User: My target is a lipoprotein, or possibly one domain of it: MKVNFIYRIFKILFLSVLFFSCSSDLDFDQTKDLKLEPVFVTNLAYFNVPATQLANSGGGQVLFDEQFFDAFKEKFFRDNLIKAELDFEIENTIIRDFTVEILLLDANGQILETDSYSVPAYSGNSNVIKYPTEVFENQRLELLKKTAKLAFFVRMAPGPALDQNSTGSLKLRSGATAYMEIE

The starting design is a 66-residue minibinder: QEIYDYPLGSPEALGIALAKALVENASPERARRIVDRMIADFEPEVRRRVEAQFQQYRRELAALLQ

Folding the sequences together gives this model.
Amino acid sequence: MKVNFIYRIFKILFLSVLFFSCSSDLDFDQTKDLKLEPVFVTNLAYFNVPATQLANSGGGQVLFDEQFFDAFKEKFFRDNLIKAELDFEIENTIIRDFTVEILLLDANGQILETDSYSVPAYSGNSNVIKYPTEVFENQRLELLKKTAKLAFFVRMAPGPALDQNSTGSLKLRSGATAYMEIE
Amino acid sequence: QEIYDYPLGSPEALGIALAKALVENASPERARRIVDRMIADFEPEVRRRVEAQFQQYRRELAALLQ
């Protein structure tokens, strides 16, 4: 065989291998496989309120704090977040019952959602309560994306007065799992 | 008493968390492109801090692979 025929045969074989890998058989599912689907865990809120800080309040005192929730001002996060999970843990070593309320507020201060957690009084053995995961997807996720502030309410139920000798604290820890889909 | 809302409440915190995930799970070129899109509209100071942390995660990964 002449060298030119061998070279032509090699070119034809190389091109035919490319045609065997025909991308025209690809469907929408292959385009979906090109997306990144990162899942990552991150911290959320933390507070630690000692009993002595509550002592000047008497029964039924409400402790308020507000945090900016500015992530969804950014279009990138609104567009690419497809699910979030929030997890809360509370440890109470104070001899009073509490209700912890977490409010999702929009930019105008209107309440989008309230999540409430009952916290029993300390009974001699410390216990960390892990609450059920708050799952944000579909319509609930859209509320999270409209959130501009988190407000934290701690309501102390009626009971024995606290003073500057009172012991214990109310601690909250939280984390978030973000599920994203990014091209 | 302050309550710190690092992750979902802050473009910076969420951006840093995502940048870490990208360094760990995407090619360097793809991670660069995604971070560029993410930070494009951030406040300038926030953009600089997220970029700095992204570069730090890259250096840490490179040191581990040496």

How does it sit?

Reply: The structures and the effects of every sequence change are computed rather than measured. The binder's first two helices lay Leu14, Leu18, Ile34 and Met38 across a hydrophobic target surface that includes Phe40, Phe76, Phe77 and Ile182. Nearer the N terminus, binder Tyr6 and Gly9 form backbone hydrogen bonds with target Leu44 and Asp70, respectively. This is our working design.

User: Does p.Ser10His + p.Ala26Leu + p.Arg37Tyr + p.Met38Tyr strengthen or weaken the complex?

Reply: It weakens the predicted complex greatly. Originally, binder Ser10 grazes the target, Ala26 meets target Leu36, and Arg37 and Met38 in the second helix both rest on target Phe76. The mutant cannot be placed reliably, so no single replacement can be blamed.

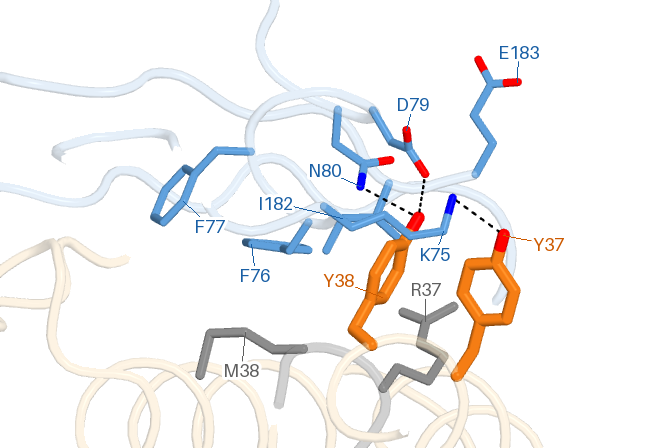
The p.Arg37Tyr + p.Met38Tyr sites near target Phe76, Phe77 and Glu183, with old side chains gray, new ones orange and target residues blue. Dashes in these pictures mark polar contacts in a single prediction; the text counts only contacts that most of the models share.

User: Does binding survive p.Leu14Ala + p.Leu18His intact?

Reply: No, predicted binding falls sharply, with no dependable pose. Both first-helix leucines normally touch target Phe40 and its hydrophobic neighbours. Shortening one and making the other polar probably leaves that surface poorly covered.

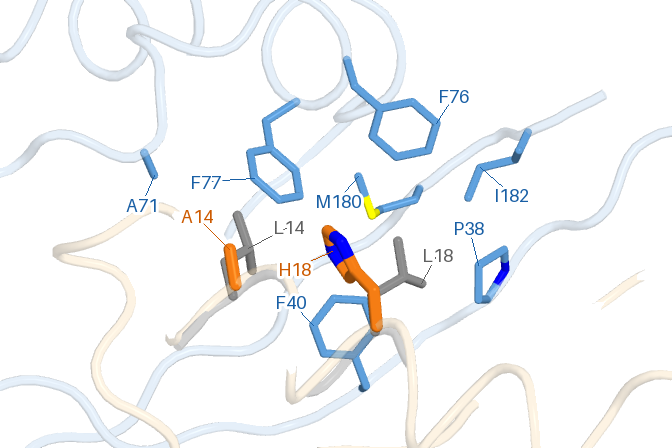
The p.Leu14Ala + p.Leu18His mutant laid onto the earlier pose, beside target Phe40, Phe76 and Phe77.

User: Could p.Tyr4Asp + p.Ala21Val + p.Met38Tyr + p.Phe42Val boost affinity?

Reply: No, it is predicted to reduce binding greatly. Binder Val21 gains target Pro38, but positions 38 and 42 both lose target Phe77. The binder also shifts, breaking its Gly9 bond to target Asp70. These losses may outweigh the gain.

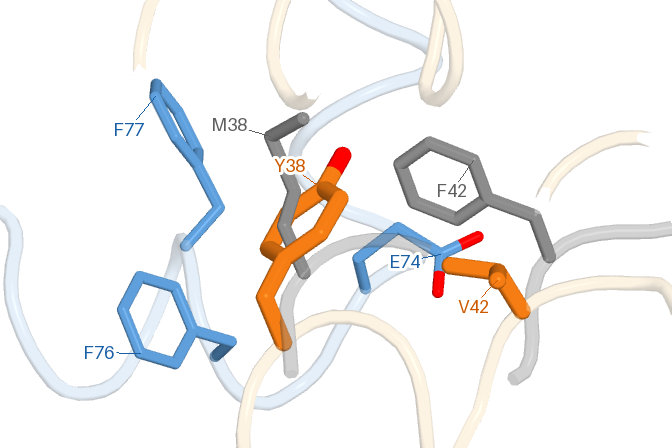
The p.Met38Tyr + p.Phe42Val sites with target Glu74, Phe76 and Phe77.

User: What's the verdict on p.Leu14Tyr + p.Leu18Tyr?

Reply: Unfavourable, with much weaker predicted binding and no trustworthy placement. The leucines fit against the target's phenylalanines, where two bulky rings with polar hydroxyls may be hard to accommodate.

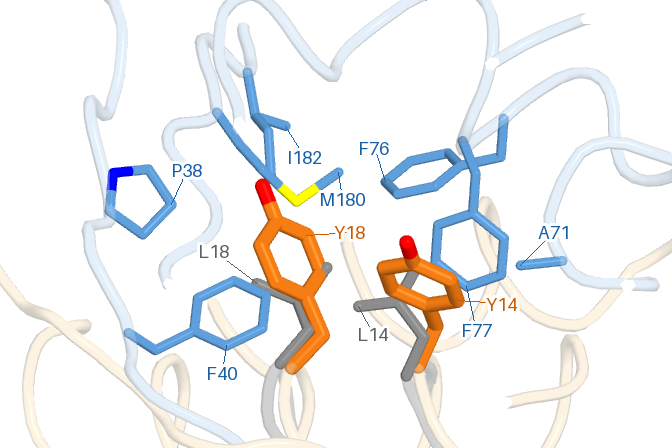
The p.Leu14Tyr + p.Leu18Tyr mutant laid onto the earlier pose, near target Phe40, Phe76 and Phe77.

User: Does p.Pro7Lys + p.Leu14Lys retain, exceed or fall short of the working design's binding?

Reply: It roughly retains the predicted binding and is not adopted. Binder Lys14 still lies against target Phe40 and Phe77, adding a hydrogen bond to Ala71's backbone and a salt bridge to Glu74. Lysine's long hydrocarbon stem can partly mimic leucine. However, the pose shifts and binder positions 7 to 9 lose contacts, perhaps cancelling any benefit.

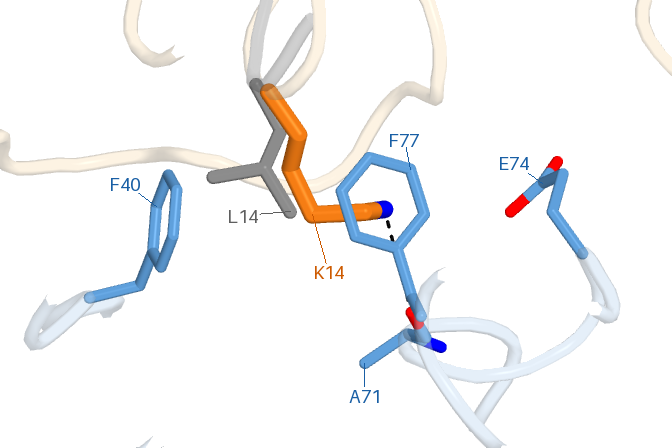
The p.Leu14Lys site with target Phe40, Ala71, Glu74 and Phe77, the old binder laid onto the new pose.

User: Does p.Phe42Thr strengthen or weaken the complex?

Reply: It weakens the modelled complex. The binder's loop phenylalanine rests on target Glu74 and Phe77, whereas threonine only brushes Glu74. The pose shifts and the first helix loses some packing, suggesting that the ring helps seat the binder.

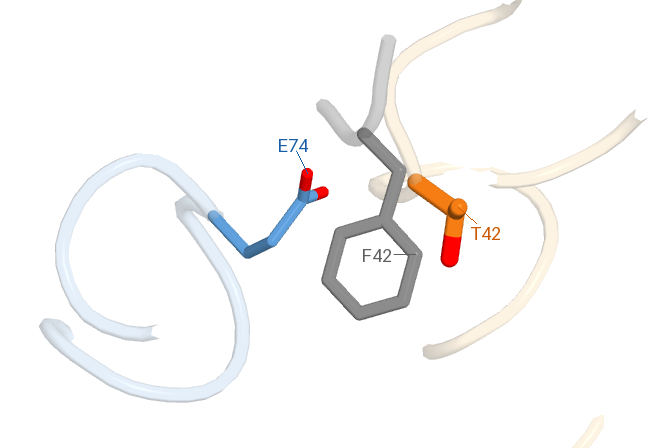
The p.Phe42Thr site beside target Glu74, the old binder laid onto the new pose.

User: Does binding survive p.Tyr6Phe + p.Val46Met intact?

Reply: Yes, and it is predicted to improve, making this the working design. The binder's strand changes partners: Tyr6 paired with target Leu44, but Phe6 pairs with Val41 and nestles against Phe40 and Thr42. Binder Glu2 and Tyr4 gain backbone bonds to target Val39. In the third helix, Met46 reaches target Glu74, where valine had no lasting contact. Either replacement could be responsible.

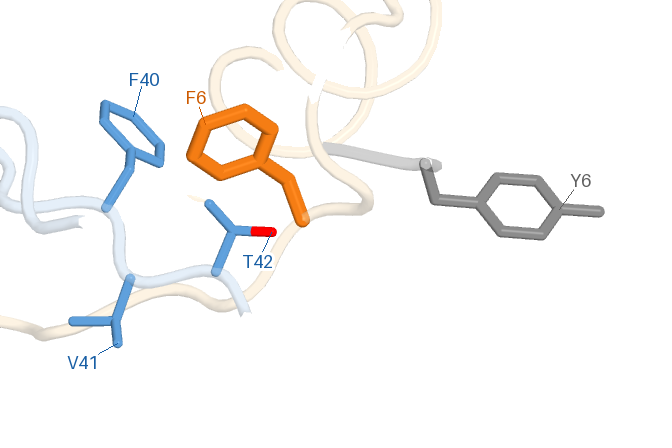
The p.Tyr6Phe site with target Phe40, Val41 and Thr42, the old binder laid onto the new pose.

User: Could p.Ile3Met + p.Asp5Thr + p.Ala17Met + p.Phe42Ile boost affinity?

Reply: No, expected binding drops steeply. The first three positions keep their partners, but binder Ile42 loses target Phe77, as valine and threonine did there. Binder Glu2, Leu8 and Met46 also lose contacts. The missing ring plausibly contributes, though it is not isolated here.

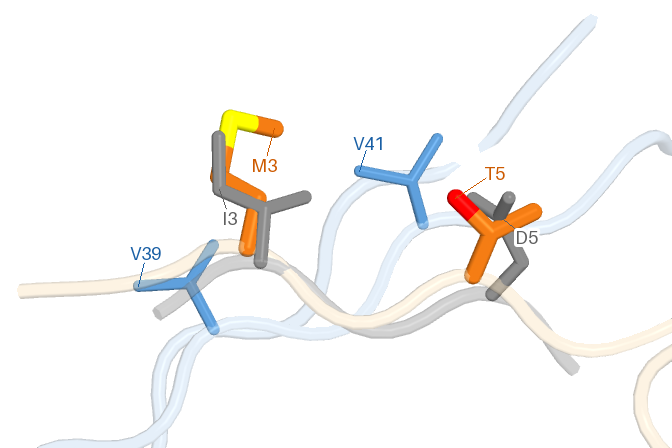
The p.Ile3Met + p.Asp5Thr sites beside target Val39 and Val41.

User: What's the verdict on p.Leu8Ala + p.Leu14Lys + p.Leu18Asp + p.Arg30Met?

Reply: Very unfavourable for predicted binding, with no reliable pose. Binder Leu8 had touched target Leu44 and Phe69, and Arg30 had donated a hydrogen bond to target Leu34, which methionine's side chain cannot do. Binder Asp18 would also bury a charge against target Phe40 and Phe76, a likely cost.

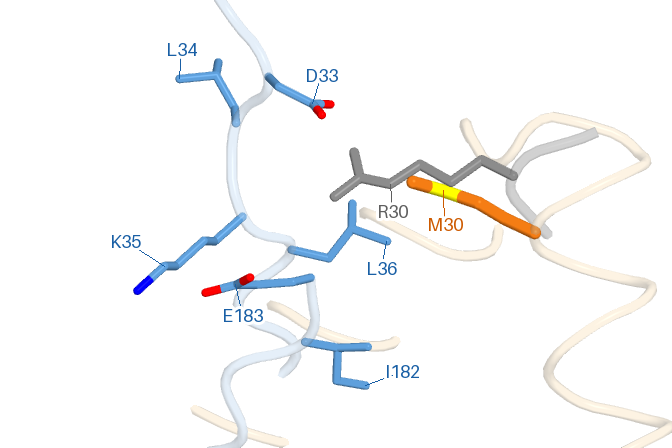
The p.Arg30Met site near target Leu34 and Leu36, the mutant laid onto the earlier pose.

User: Does p.Ile3Val + p.Asp5Arg + p.Leu8Asn + p.Ala21Phe retain, exceed or fall short of the working design's binding?

Reply: It exceeds it in the prediction, and all four replacements carry forward. In the first helix, Phe21 covers target Leu36 and Pro38, where alanine only grazed Pro38. Binder Val3 keeps its partners and Arg5 settles against target Val41. Binder Asn8 gives up leucine's packing, while neighbouring Gly9 gains hydrogen bonds to target Thr42 and Phe68. The credit cannot be divided.

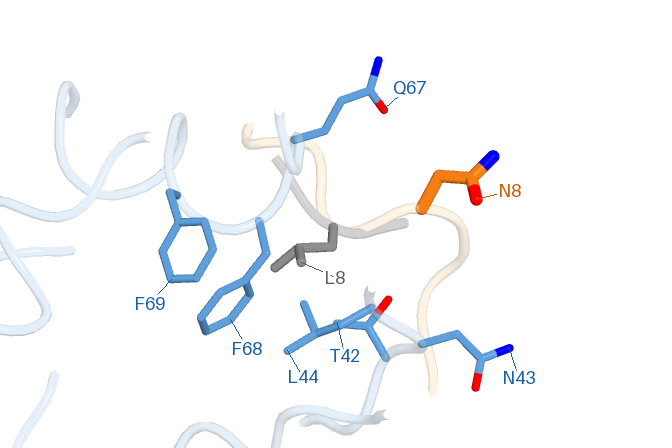
The p.Leu8Asn site with target Thr42, Leu44, Gln67 and Phe69.

User: Does p.Leu14Glu + p.Leu18Phe strengthen or weaken the complex?

Reply: It weakens the computed complex severely. Binder Phe18 keeps leucine's partners and adds target Pro38, but Glu14 loses target Phe40. Unlike lysine, glutamate may be repelled by nearby target Glu74, and the larger ring at 18 may also fit poorly.

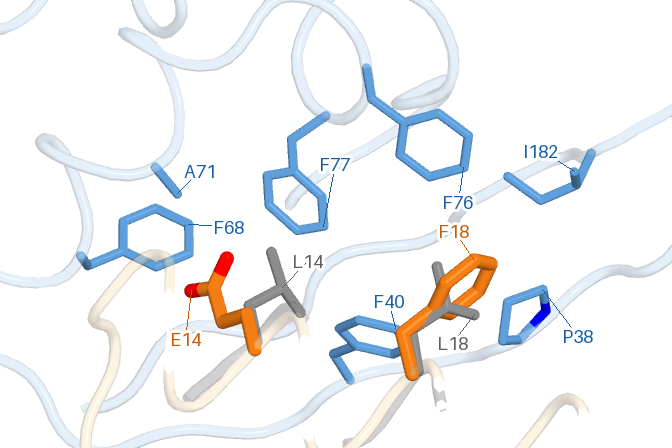
The p.Leu14Glu + p.Leu18Phe sites among target Pro38, Phe40, Phe76 and Phe77.

User: Does binding survive p.Leu22Gly intact?

Reply: Yes, predicted binding is about level, and the working design keeps leucine. This first-helix residue only skims target Leu36. Losing that touch, along with binder Ile34's contact with target Phe76, appears to cost little.

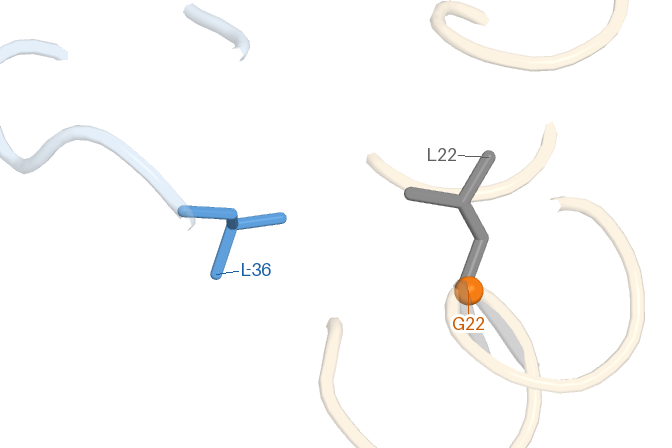
The p.Leu22Gly site beside target Leu36.

User: Could p.Pro11Ala boost affinity?

Reply: Yes, it is predicted to boost binding, and it joins the working design. Alanine, at the start of the first helix, touches target Asp70 and Ala71 just as proline did. Although a few N-terminal contacts disappear, binder Asn8 gains backbone hydrogen bonds with target Thr42 and Asn43. Removing proline's rigid ring may let the preceding loop settle against the target strand.

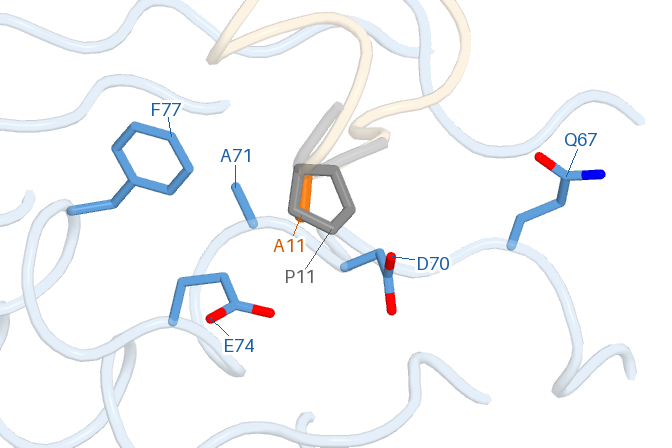
The p.Pro11Ala site near target Asp70, Ala71 and Glu74.

User: What's the verdict on p.Phe6Pro + p.Asn8Lys?

Reply: Unfavourable, with weaker modelled binding. Binder Pro6 loses the aromatic packing and the backbone bond to target Val41; lacking an amide hydrogen, proline generally pairs poorly in strands. Binder Lys8 trades hydrogen bonds with target Thr42 and Asn43 for a salt bridge to Glu66, apparently too little compensation.

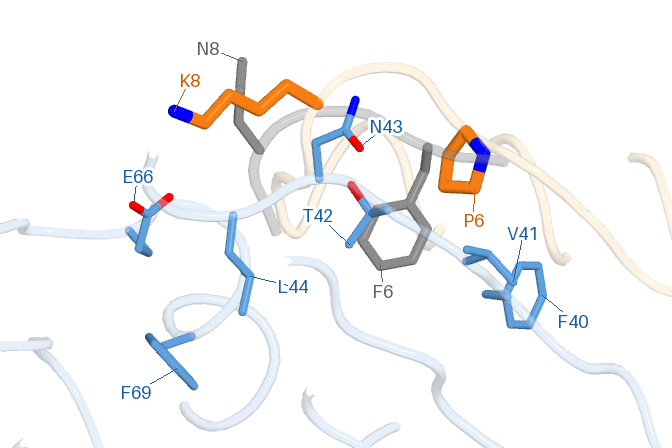
The p.Phe6Pro + p.Asn8Lys sites with target Phe40, Val41, Asn43 and Glu66.

User: Does p.Leu18Met retain, exceed or fall short of the working design's binding?

Reply: It is predicted to fall short. Methionine meets the same target residues, Phe40, Phe76 and Ile182, so those contacts don't explain the loss. Leucine's branched shape may fit better, and binder Asp41 now approaches the like charge of target Asp79.

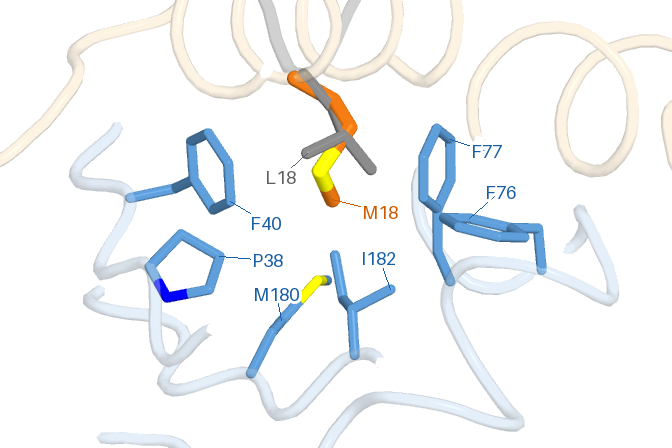
The p.Leu18Met site with target Phe40, Phe76 and Ile182, the old binder laid onto the new pose.

User: Does p.Phe21Tyr strengthen or weaken the complex?

Reply: It weakens the predicted complex. Both rings lie on target Leu36 and Pro38, where the added hydroxyl may be unwelcome. Elsewhere, binder Gly9 loses its bond to target Ala71 while binder Glu43 gains one to target Glu74, so the cause is uncertain.

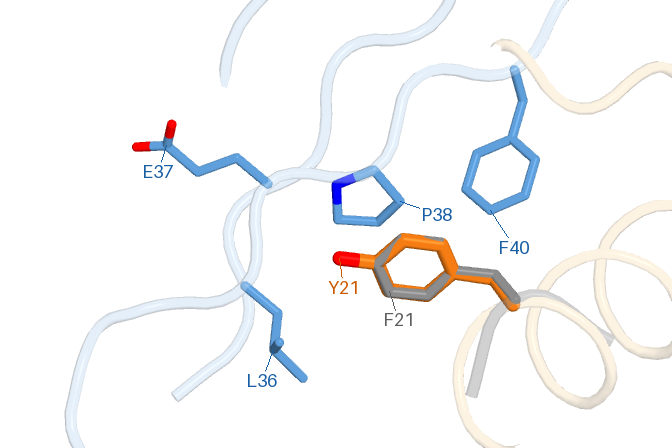
The p.Phe21Tyr site beside target Leu36 and Pro38.

User: Does binding survive p.Leu14Tyr + p.Leu18Phe + p.Ile34Asn + p.Met38Leu intact?

Reply: No, computed binding weakens greatly. The new rings keep the leucines' partners, but in the second helix Asn34 only brushes target Phe76 and Ile182, and Leu38 loses target Phe77. Binder Asn8 also loses its bonds to target Asn43. Thinner hydrophobic coverage probably contributes.

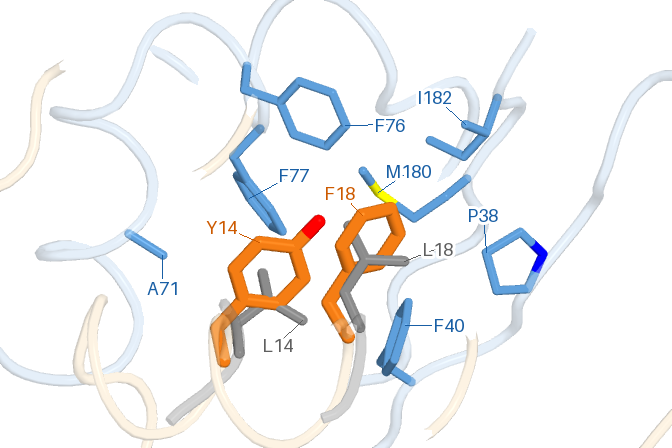
The p.Leu14Tyr + p.Leu18Phe sites among target Phe40, Phe76, Phe77 and Ile182.

User: Could p.Phe6Val + p.Pro7Val + p.Asn8Phe + p.Met46Trp boost affinity?

Reply: No, it is expected to reduce binding. Binder Val6 keeps its backbone bond to target Val41 but packs less widely, and Val7 remains peripheral. Binder Phe8 reaches target Phe68 but loses the Asn43 bonds, while Trp46 scarcely meets target Glu74. A looser strand and loop may explain the decline.

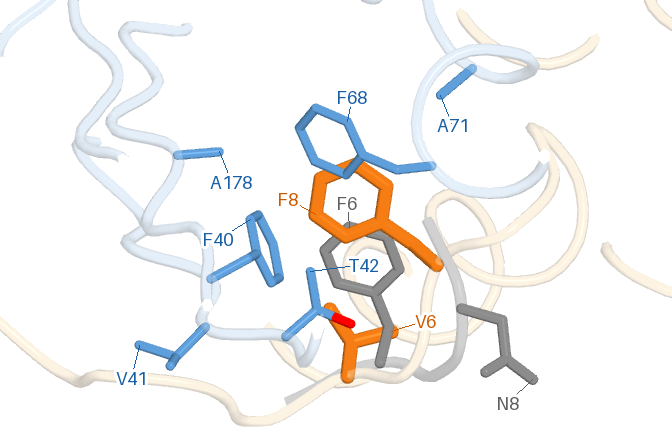
The p.Phe6Val + p.Asn8Phe sites with target Phe40, Thr42 and Phe68, the old binder laid onto the new pose.

User: Which design comes out best overall?

Reply: The best is the current working design: QEVYRFPNGSAEALGIALAKFLVENASPERARRIVDRMIADFEPEMRRRVEAQFQQYRRELAALLQ

It carries p.Ile3Val + p.Asp5Arg + p.Tyr6Phe + p.Leu8Asn + p.Pro11Ala + p.Ala21Phe + p.Val46Met. Its predicted binding is far better than the starting design's, and its interface is confidently modelled.

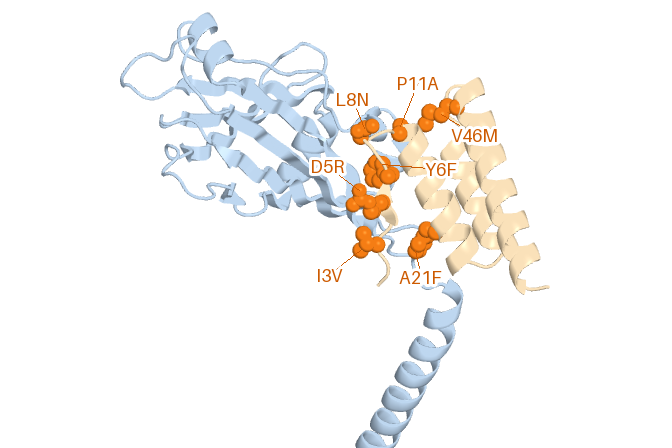
The whole final complex, with the target pale blue, the binder pale orange and side chains that differ from the start as orange spheres.

User: What does this target want from a binder?

Reply: The predictions favour backbone pairing beside a closely fitted hydrophobic face. Binder Tyr4, Phe6 and Asn8 hydrogen-bond along target Val39 to Asn43, with the Phe6 ring adding packing. Alanine is preferred to proline at binder position 11, the only gain traced to a single replacement.

Over target Phe40, Phe76, Phe77 and Ile182, they favour leucine at binder position 18, nonpolar chains such as Leu14, Ile34 and Met38, and phenylalanine at 42. At the edges, binder Phe21 covers target Leu36 and Pro38, Met46 reaches target Glu74, and Arg30 and Arg37 bond to the target's backbone. Binder position 22 tolerates glycine, and 14 accepts lysine in one combination.

They argue against threonine at binder position 42, tyrosine at 21 and even methionine at 18. With less certainty, because these came in combinations, they also disfavour proline in the pairing strand and acidic or oversized residues at 14 and 18.